Engineering an antibody Fv against a cytoplasmic protein

The target is a cytoplasmic protein, or possibly one domain of it: MNYPGLEALRADVAALSNAMCDVRMMLNRLESEHRHDSATLAGRMAAQTLRRINARFLEAYREMLELDESFQD

The starting Fv, with VH and VL each numbered sequentially, is: VH: QVQLQQPGAELVKPGASVKLSCKASGYIFTRYLLHWVKQRPGHGLEWIGEINSRSGLANYNEKIQKKATLTADKSSSTAFMQLSSLTSEDSAVYYCAREAGPLYFDVWGAGTTVTVSS VL: DILLTQSPAILSVSPGERVSFSCRASQSVEIFLHWYQQRTNGSPRLLIKYASKLESGIPSRFSGSGSGTDFTLSINSVESEDIANYYCQQVLFFPYTFGSGTKLEIK

Backbone model:
């Protein structure tokens, strides 16, 4: 459906959704590449932090996709 | 009406490669991620990887050791998975599935049965 | 990788009975767990998303509950069309994983 007067907002929400999808994919790749491959404490702590960041990002991404879908009704 | 079409069967020789297709229809191909899932006879479901049909970026299950390569062709609304250096362990049904948002698979193809036989 | 353990491997019940499927995760996946049905020679079909949300078009006799590590799929009155394998899937942590599966049989 069209939302008159909100065309810029709809476009911005769609663009942000695409950008967040790209970040989501990158977080998955980084988590996979660094999960087991650290000889240092700093490297292991970074890997644990990336896993936690990825999980927290999923909540924000879910909400963004719900917002994006609301403009398609 | 949202559909993912997959060929039903592929018979291939050990050591060869096969390229499996997944043709999407009924939705905007570039708006949704596609996933591939393997099922061996008598076994459960194993996630292979994901591909962003817009960007072409792909991630893989590291346990599968890059056996698969995922690509997407926006002009034909078709995703592909190439399986290389086939062995009998690669004989399975391979599904493609669309991710709705996020991370649940709301539409699945009928699957392609790959048989690796000498 | 997150291990999802489903029990029992086989459930055998009579038509009209209530049945419950168990899925236990090796660590908390919060609510990011989904349930799929797969009939013989069929592809998987999404039943429940985010532990408890029924997918559109799925009969209301199906329900899901749980969070964290312990999840339950229930059918409140089993019908013959429910003969299938049932799988849970976690999506909080990469790589995504499926449970071992539970086969539902009708006596």
């Amino acid at each position: 459906m069209n939302y008159p007067g909100l065309e810029a907002l709809r476009a911005d929400v769609a663009a942000l959704s695409n950008a967040m999808c790209d970040v989501r994919m990158m977080l998955n790749r980084l988590e996979s590449e660094h999960r087991h491959d650290s000889a240092t404490l700093a490297g292991r702590m970074a890997a644990q932090t990336l896993r936690r960041i990825n999980a927290r990002f999923l909540e924000a991404y879910r909400e963004m996709l719900e917002l994006d879908e609301s403009f398609q009704d | 009406q949202v559909q993912l079409q997959q060929p039903g069967a592929e018979l291939v020789k050990p050591g060869a490669s096969v390229k499996l297709s997944c043709k999407a229809s009924g939705y905007i191909f570039t708006r949704y991620l596609l996933h591939w899932v393997k099922q061996r006879p008598g076994h459960g479901l194993e996630w292979i990887g994901e591909i962003n049909s817009r960007s072409g970026l792909a991630n893989y299950n590291e346990k599968i050791q890059k056996k698969a390569t995922l690509t997407a062709d926006k002009s034909s609304s078709t995703a592909f998975m190439q399986l290389s250096s086939l062995t009998s362990e690669d004989s399975a049904v391979y599904y493609c599935a669309r991710e709705a948002g996020p991370l649940y698979f709301d539409v699945w193809g009928a699957g392609t049965t790959v048989t690796v036989s000498s | 990788d997150i291990l999802l353990t489903q029990s029992p491997a086989i459930l055998s019940v009579s038509p009209g009975e209530r049945v419950s499927f168990s899925c236990r995760a090796s660590q908390s996946v919060e609510i990011f767990l989904h349930w799929y049905q797969q009939r013989t020679n069929g592809s998987p079909r999404l039943l429940i998303k985010y532990a408890s949300k029924l997918e559109s078009g799925i009969p209301s006799r199906f329900s899901g509950s749980g969070s964290g590590t312990d999840f339950t799929l229930s059918i409140n009155s089993v019908e013959s069309e429910d003969i299938a394998n049932y799988y849970c899937q976690q999506v909080l942590f990469f790589p995504y994983t499926f449970g071992s599966g539970t086969k539902l049989e009708i006596k």

All structures and binding outcomes here are computed predictions rather than laboratory measurements.

Trial 1 combines VH A58V in CDR-H2 with VL F32W in CDR-L1. The alanine only grazes target M25, while the phenylalanine rests against target L58 and E59. Predicted affinity is higher, and both changes enter the baseline. The valine backbone hydrogen-bonds to target R29, the tryptophan keeps the old ring's partners, and VH S55 and L57 engage target D22. A better-seated CDR-H2 may explain the gain, though either change could be responsible.

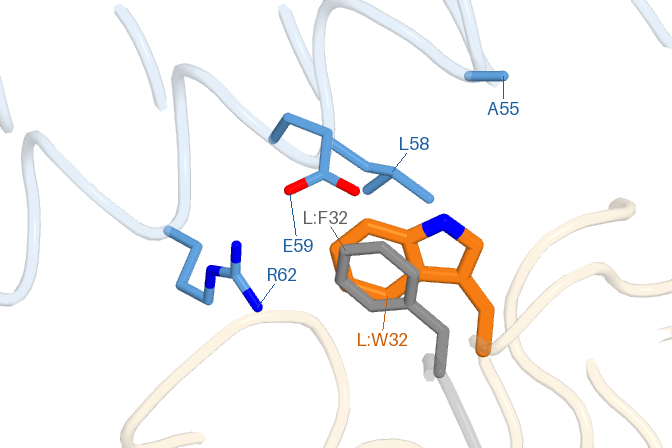
VL F32W is shown with the old side chain gray, the new one orange, and target A55, L58, E59 and R62 blue. Only one of the repeated predictions is pictured each time, with dashes for its possible hydrogen bonds; only those that persist from model to model count as bonds in the text.

Trial 2 makes VL W32Y and, in CDR-L3, VL F93V. The tryptophan lies against target L58 and E59, and the phenylalanine against target R35 and R51. Predicted binding is essentially unchanged, so the baseline stands. Tyrosine still covers target L58, while valine makes little contact, suggesting that the ring at VL 93 is dispensable.

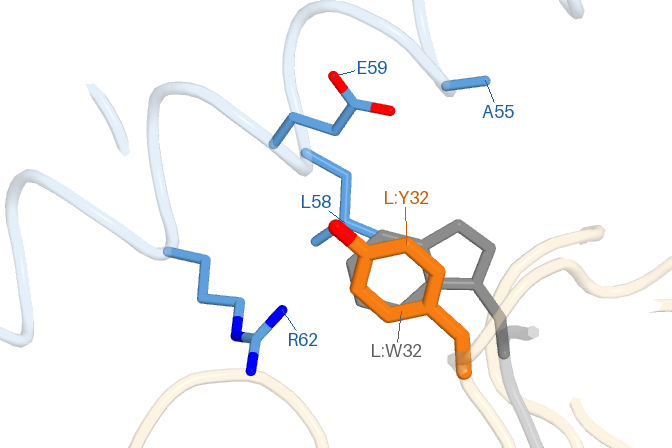
VL W32Y is shown with target A55, L58, E59 and R62.

Trial 3 pairs VH E50Y in CDR-H2 with VL F93Q. The glutamate forms a salt bridge with target R24 and touches M25; the phenylalanine contacts target R35 and R51. Predicted affinity is much lower, and the pair is discarded. Glutamine hydrogen-bonds to target R35, but tyrosine only brushes target C21 and M25, and CDR-H2 loses bonds to target D22. The bulky ring may displace the loop.

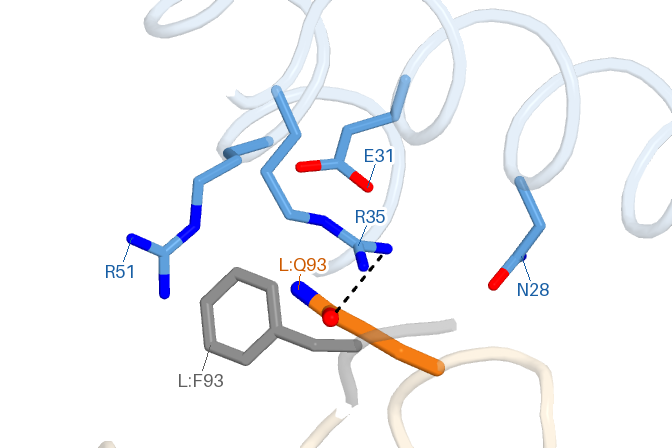
VL F93Q is shown with target N28, E31, R35 and R51.

Trial 4 tests VH L103I in CDR-H3 and VL L92E. The VH leucine leans on target R24; the VL leucine touches target A55 and hydrogen-bonds to N54 through its backbone. With predicted affinity about the same, neither is kept. Isoleucine preserves the packing and glutamate the backbone bond, which needs no particular side chain.

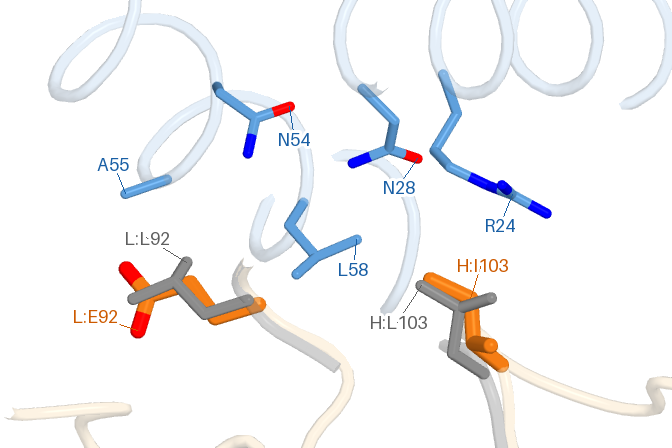
VL L92E and VH L103I appear with target R24, N28, N54, A55 and L58.

Trial 5 introduces VH E50I and VH R54Q. The glutamate pairs with target R24 and touches M25, while the arginine pairs with target D22 and touches N18. Predicted binding holds level, and the baseline stays. Both salt bridges disappear, but isoleucine still meets target M25 and glutamine N18. Fit appears to matter more than charge here.

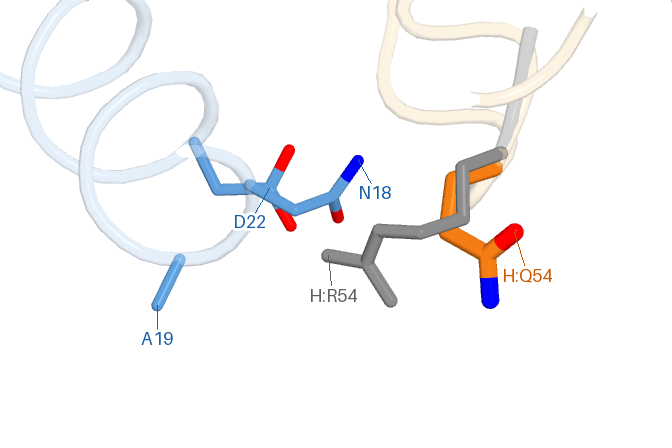
VH R54Q appears beside target N18, A19 and D22.

Trial 6 makes VH P102N and VL F94G. The proline sits against target Y61 and R62; the phenylalanine covers target N28 and S32, with its backbone bonded to R35. Predicted affinity is similar, and neither change is adopted. Asparagine contacts target L58 and Y61 and bonds to the L58 backbone, while glycine's backbone bonds to target S32 and R35. These polar contacts may offset the lost packing.

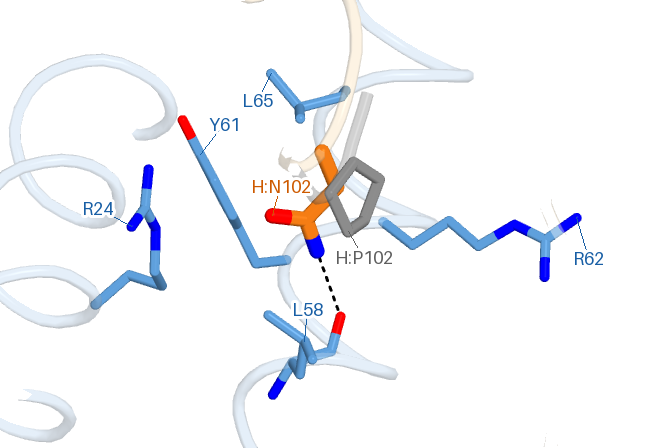
VH P102N is drawn with target R24, L58, Y61, R62 and L65.

Trial 7 combines VH P102G with VL F93V, replacing the proline on target Y61 and R62 and the ring on target R35 and R51. The pair is expected to reduce affinity and is dropped. Both new residues make only glancing contact. Since the valine is tolerated in trial 2, the likelier cause is glycine, which has no side chain to pack and may loosen CDR-H3.

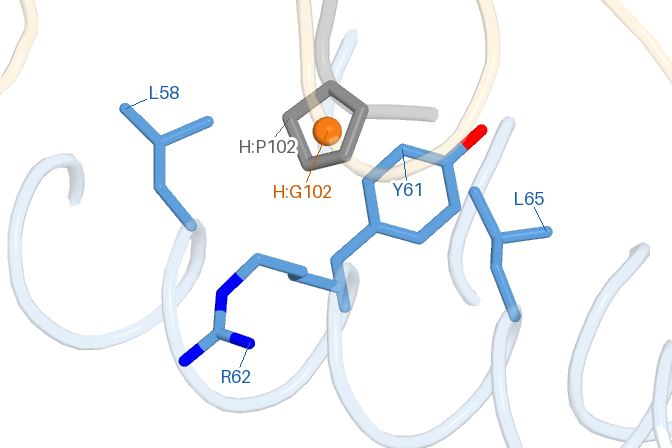
VH P102G is drawn with target L58, Y61, R62 and L65.

Trial 8 tests VH L33I in CDR-H1 and VL F94W. The leucine touches target C21 and M25; the phenylalanine touches target N28 and S32 and has a backbone bond to R35. Predicted binding is effectively unchanged, as is the baseline. All these contacts persist, as might be expected of conservative replacements.

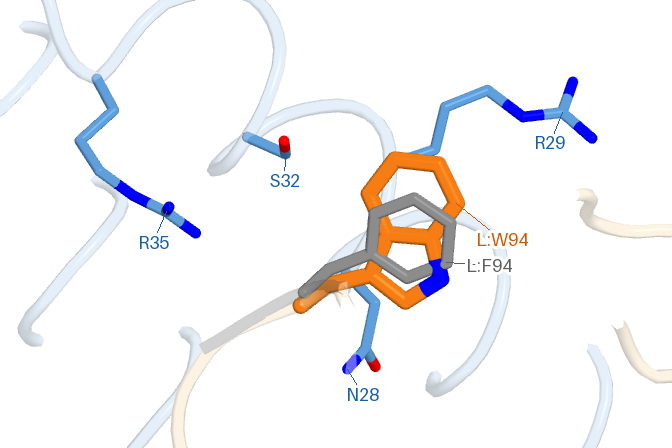
VL F94W is shown beside target N28, R29, S32 and R35.

Trial 9 joins VH T30Y to VH E50Y. The threonine has no stable contact with the target, whereas the glutamate engages target R24 and M25. Predicted affinity is lower, so both are set aside. VH Y30 also finds no lasting partner. VH Y50 shifts onto target C21 and VH L33 loses target M25, again suggesting crowding.

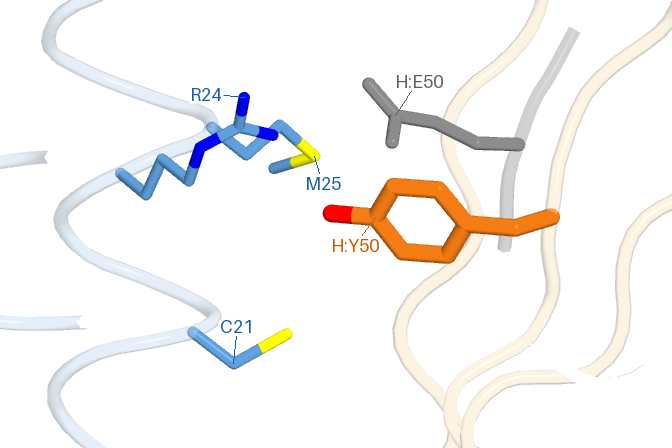
VH E50Y is shown with target C21, R24 and M25.

Trial 10 makes VH E99W in CDR-H3 and VL W32L. The glutamate forms a salt bridge with target R24, and the VL tryptophan covers target L58 and E59. Predicted binding is reduced, and the baseline remains. VH W99 makes no stable contact, VL L32 scarcely reaches the target, and VH P102 loses its packing on target Y61 and R62. Added bulk in CDR-H3, loss of the VL ring, or both could be responsible.

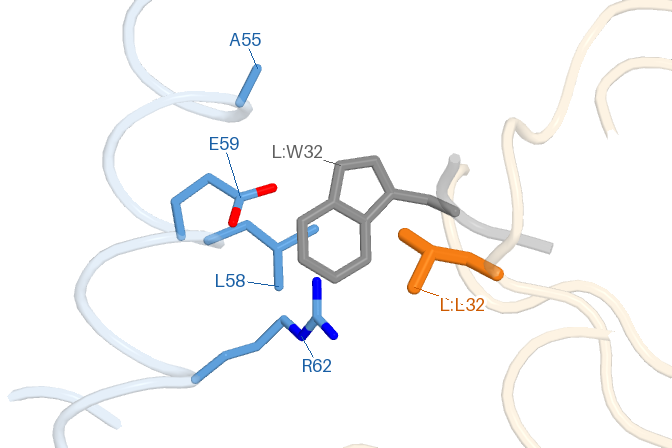
VL W32L appears with target A55, L58, E59 and R62.

Trial 11 pairs VH E50Y with VL E30D. The VH glutamate contacts target R24 and M25, while the VL glutamate skims target A55. These changes are expected to reduce affinity sharply and are not retained. Tyrosine again moves onto target C21 as other contacts with target D22 and M25 are lost. Aspartate lies near target E59, where repulsion may add to the cost.

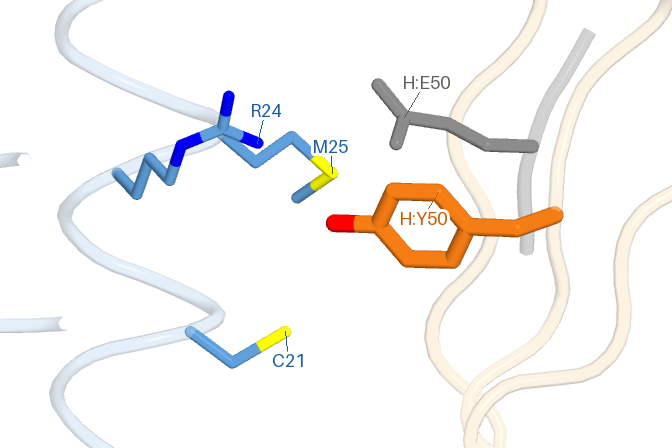
VH E50Y is drawn beside target C21, R24 and M25.

Trial 12 changes two neighbors, VL F93Q and VL F94L. The first ring lies against target R35 and R51, the second against target N28 and S32. Predicted binding is improved, and this design becomes the baseline. Glutamine both touches and hydrogen-bonds to target R35, while leucine preserves its predecessor's packing and backbone bond to that arginine. An amide is a plausible partner for arginine, although the two changes share the credit. The loss in trial 3 thus probably comes from VH E50Y.

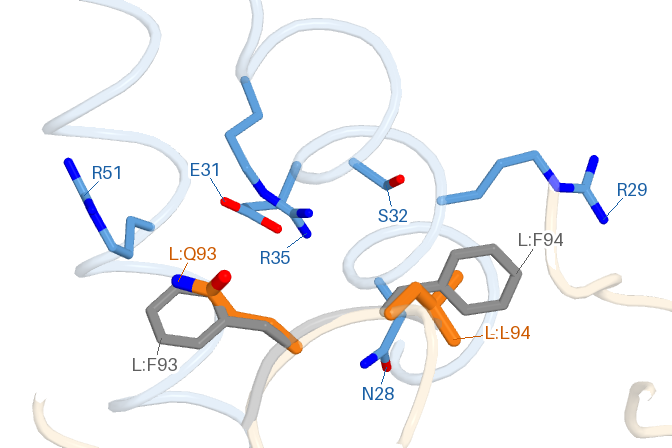
VL F93Q and F94L appear with target N28, R29, E31, S32, R35 and R51.

Trial 13 tests VH E99T and VL L92I. The glutamate pairs with target R24, and the leucine contacts target N54 and A55. Predicted affinity hardly moves, so neither is carried forward. Threonine has no stable contact and both salt bridges to target R24 vanish, but the isoleucine backbone and VH P102 now meet that arginine. Loss of charge alone therefore seems unlikely to explain trial 10.

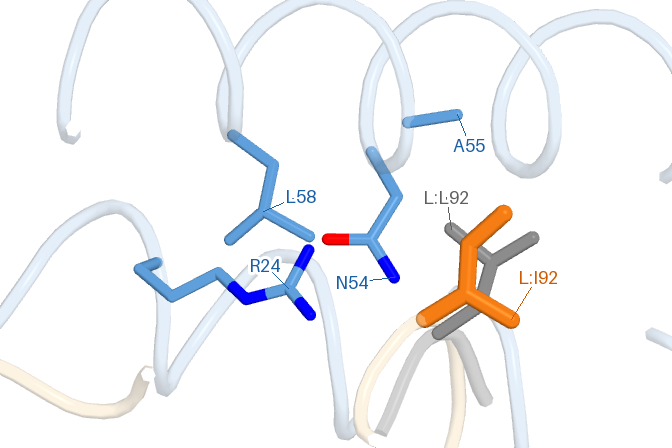
VL L92I is shown with target R24, N54, A55 and L58.

Trial 14 combines VH L33N with VL Y96W. The leucine rests on target C21 and M25, and the tyrosine hydrogen-bonds to target R24 and N28. Together the changes are expected to enhance affinity, and both join the baseline. Asparagine makes only faint contact, while tryptophan lies against target N28. These local contacts do not explain the gain. A shift in the interface might, since VH P102 now reaches target L58 and VL E30 forms a salt bridge with target R56.

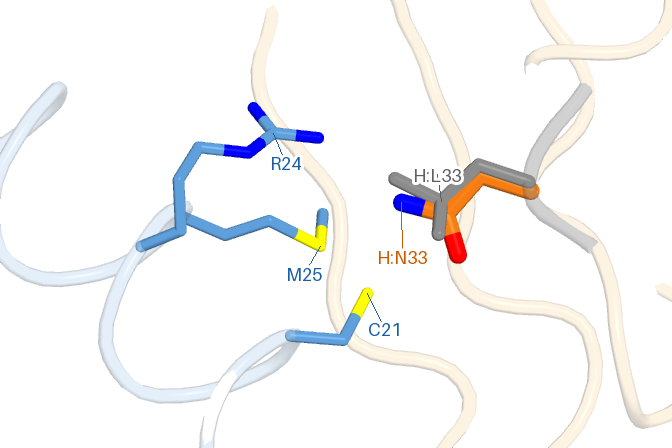
VH L33N appears beside target C21, R24 and M25.

Trial 15 makes VL L92Y and VL P95L. The leucine contacts target N54 and A55, while the proline has no consistent partner. Predicted binding stays about level, leaving the baseline in place. Tyrosine engages target R51 and A55, and the new leucine grazes target R35. VL L94 loses its packing on target S32, perhaps cancelling any benefit.

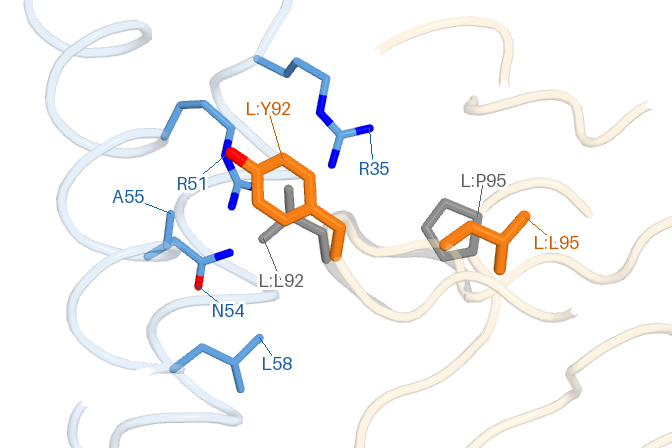
VL L92Y and P95L are drawn with target R35, R51, N54, A55 and L58.

Trial 16 pairs VH E50D with VL Y50M in CDR-L2. The glutamate engages target R24 and M25, and the tyrosine lies against target R62. Predicted affinity is lower, and the pair is rejected. Methionine keeps the tyrosine's contact, but the shorter aspartate loses the salt bridge and barely reaches target M25. Because uncharged isoleucine is tolerated at VH 50, lost packing seems the better explanation, though the VL change may contribute.

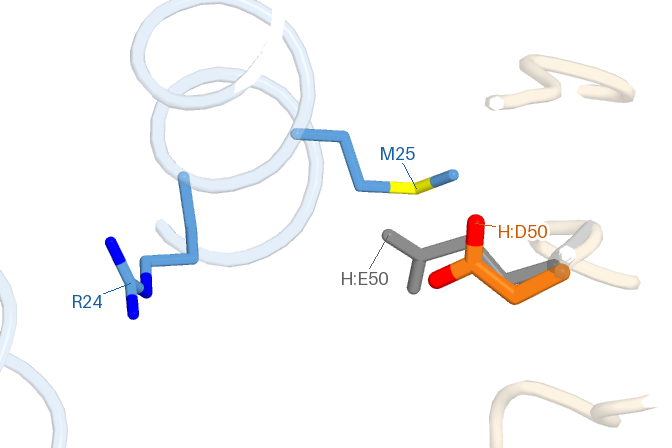
VH E50D is shown with target R24 and M25.

The best design is that of trial 14, carrying VH L33N and A58V with VL F32W, F93Q, F94L and Y96W. Its predicted affinity is much higher than that of the starting Fv, and its interface is modelled with confidence.

Its sequence is: VH: QVQLQQPGAELVKPGASVKLSCKASGYIFTRYNLHWVKQRPGHGLEWIGEINSRSGLVNYNEKIQKKATLTADKSSSTAFMQLSSLTSEDSAVYYCAREAGPLYFDVWGAGTTVTVSS VL: DILLTQSPAILSVSPGERVSFSCRASQSVEIWLHWYQQRTNGSPRLLIKYASKLESGIPSRFSGSGSGTDFTLSINSVESEDIANYYCQQVLQLPWTFGSGTKLEIK

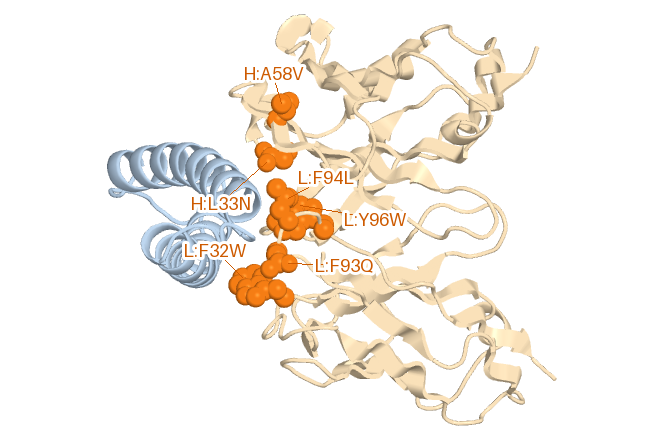
The final complex shows the target in pale blue, the Fv in pale orange, and the changed side chains as orange spheres.

The predictions favor a binder that spans two helical stretches of the target. Along the first, VH 50 to 59 reach target N18, D22, R24, M25 and R29, while VL 93, 94 and 96 cover target N28, S32 and R35. VH 50 appears to need a medium-sized side chain that reaches target M25, such as glutamate or isoleucine. Three pairs are favored: VH V58 with VL W32, VL Q93 with VL L94, and VH N33 with VL W96. Along the second stretch, target L58 to L65 seems best served by an aromatic ring at VL 32 and a compact side chain, proline or asparagine, at VH 102.

The predictions disfavor designs with tyrosine or aspartate at VH 50, glycine at VH 102, or VH W99 combined with VL L32, although every change is seen only as part of a pair. Overall, they favor preserving close packing over preserving any single salt bridge.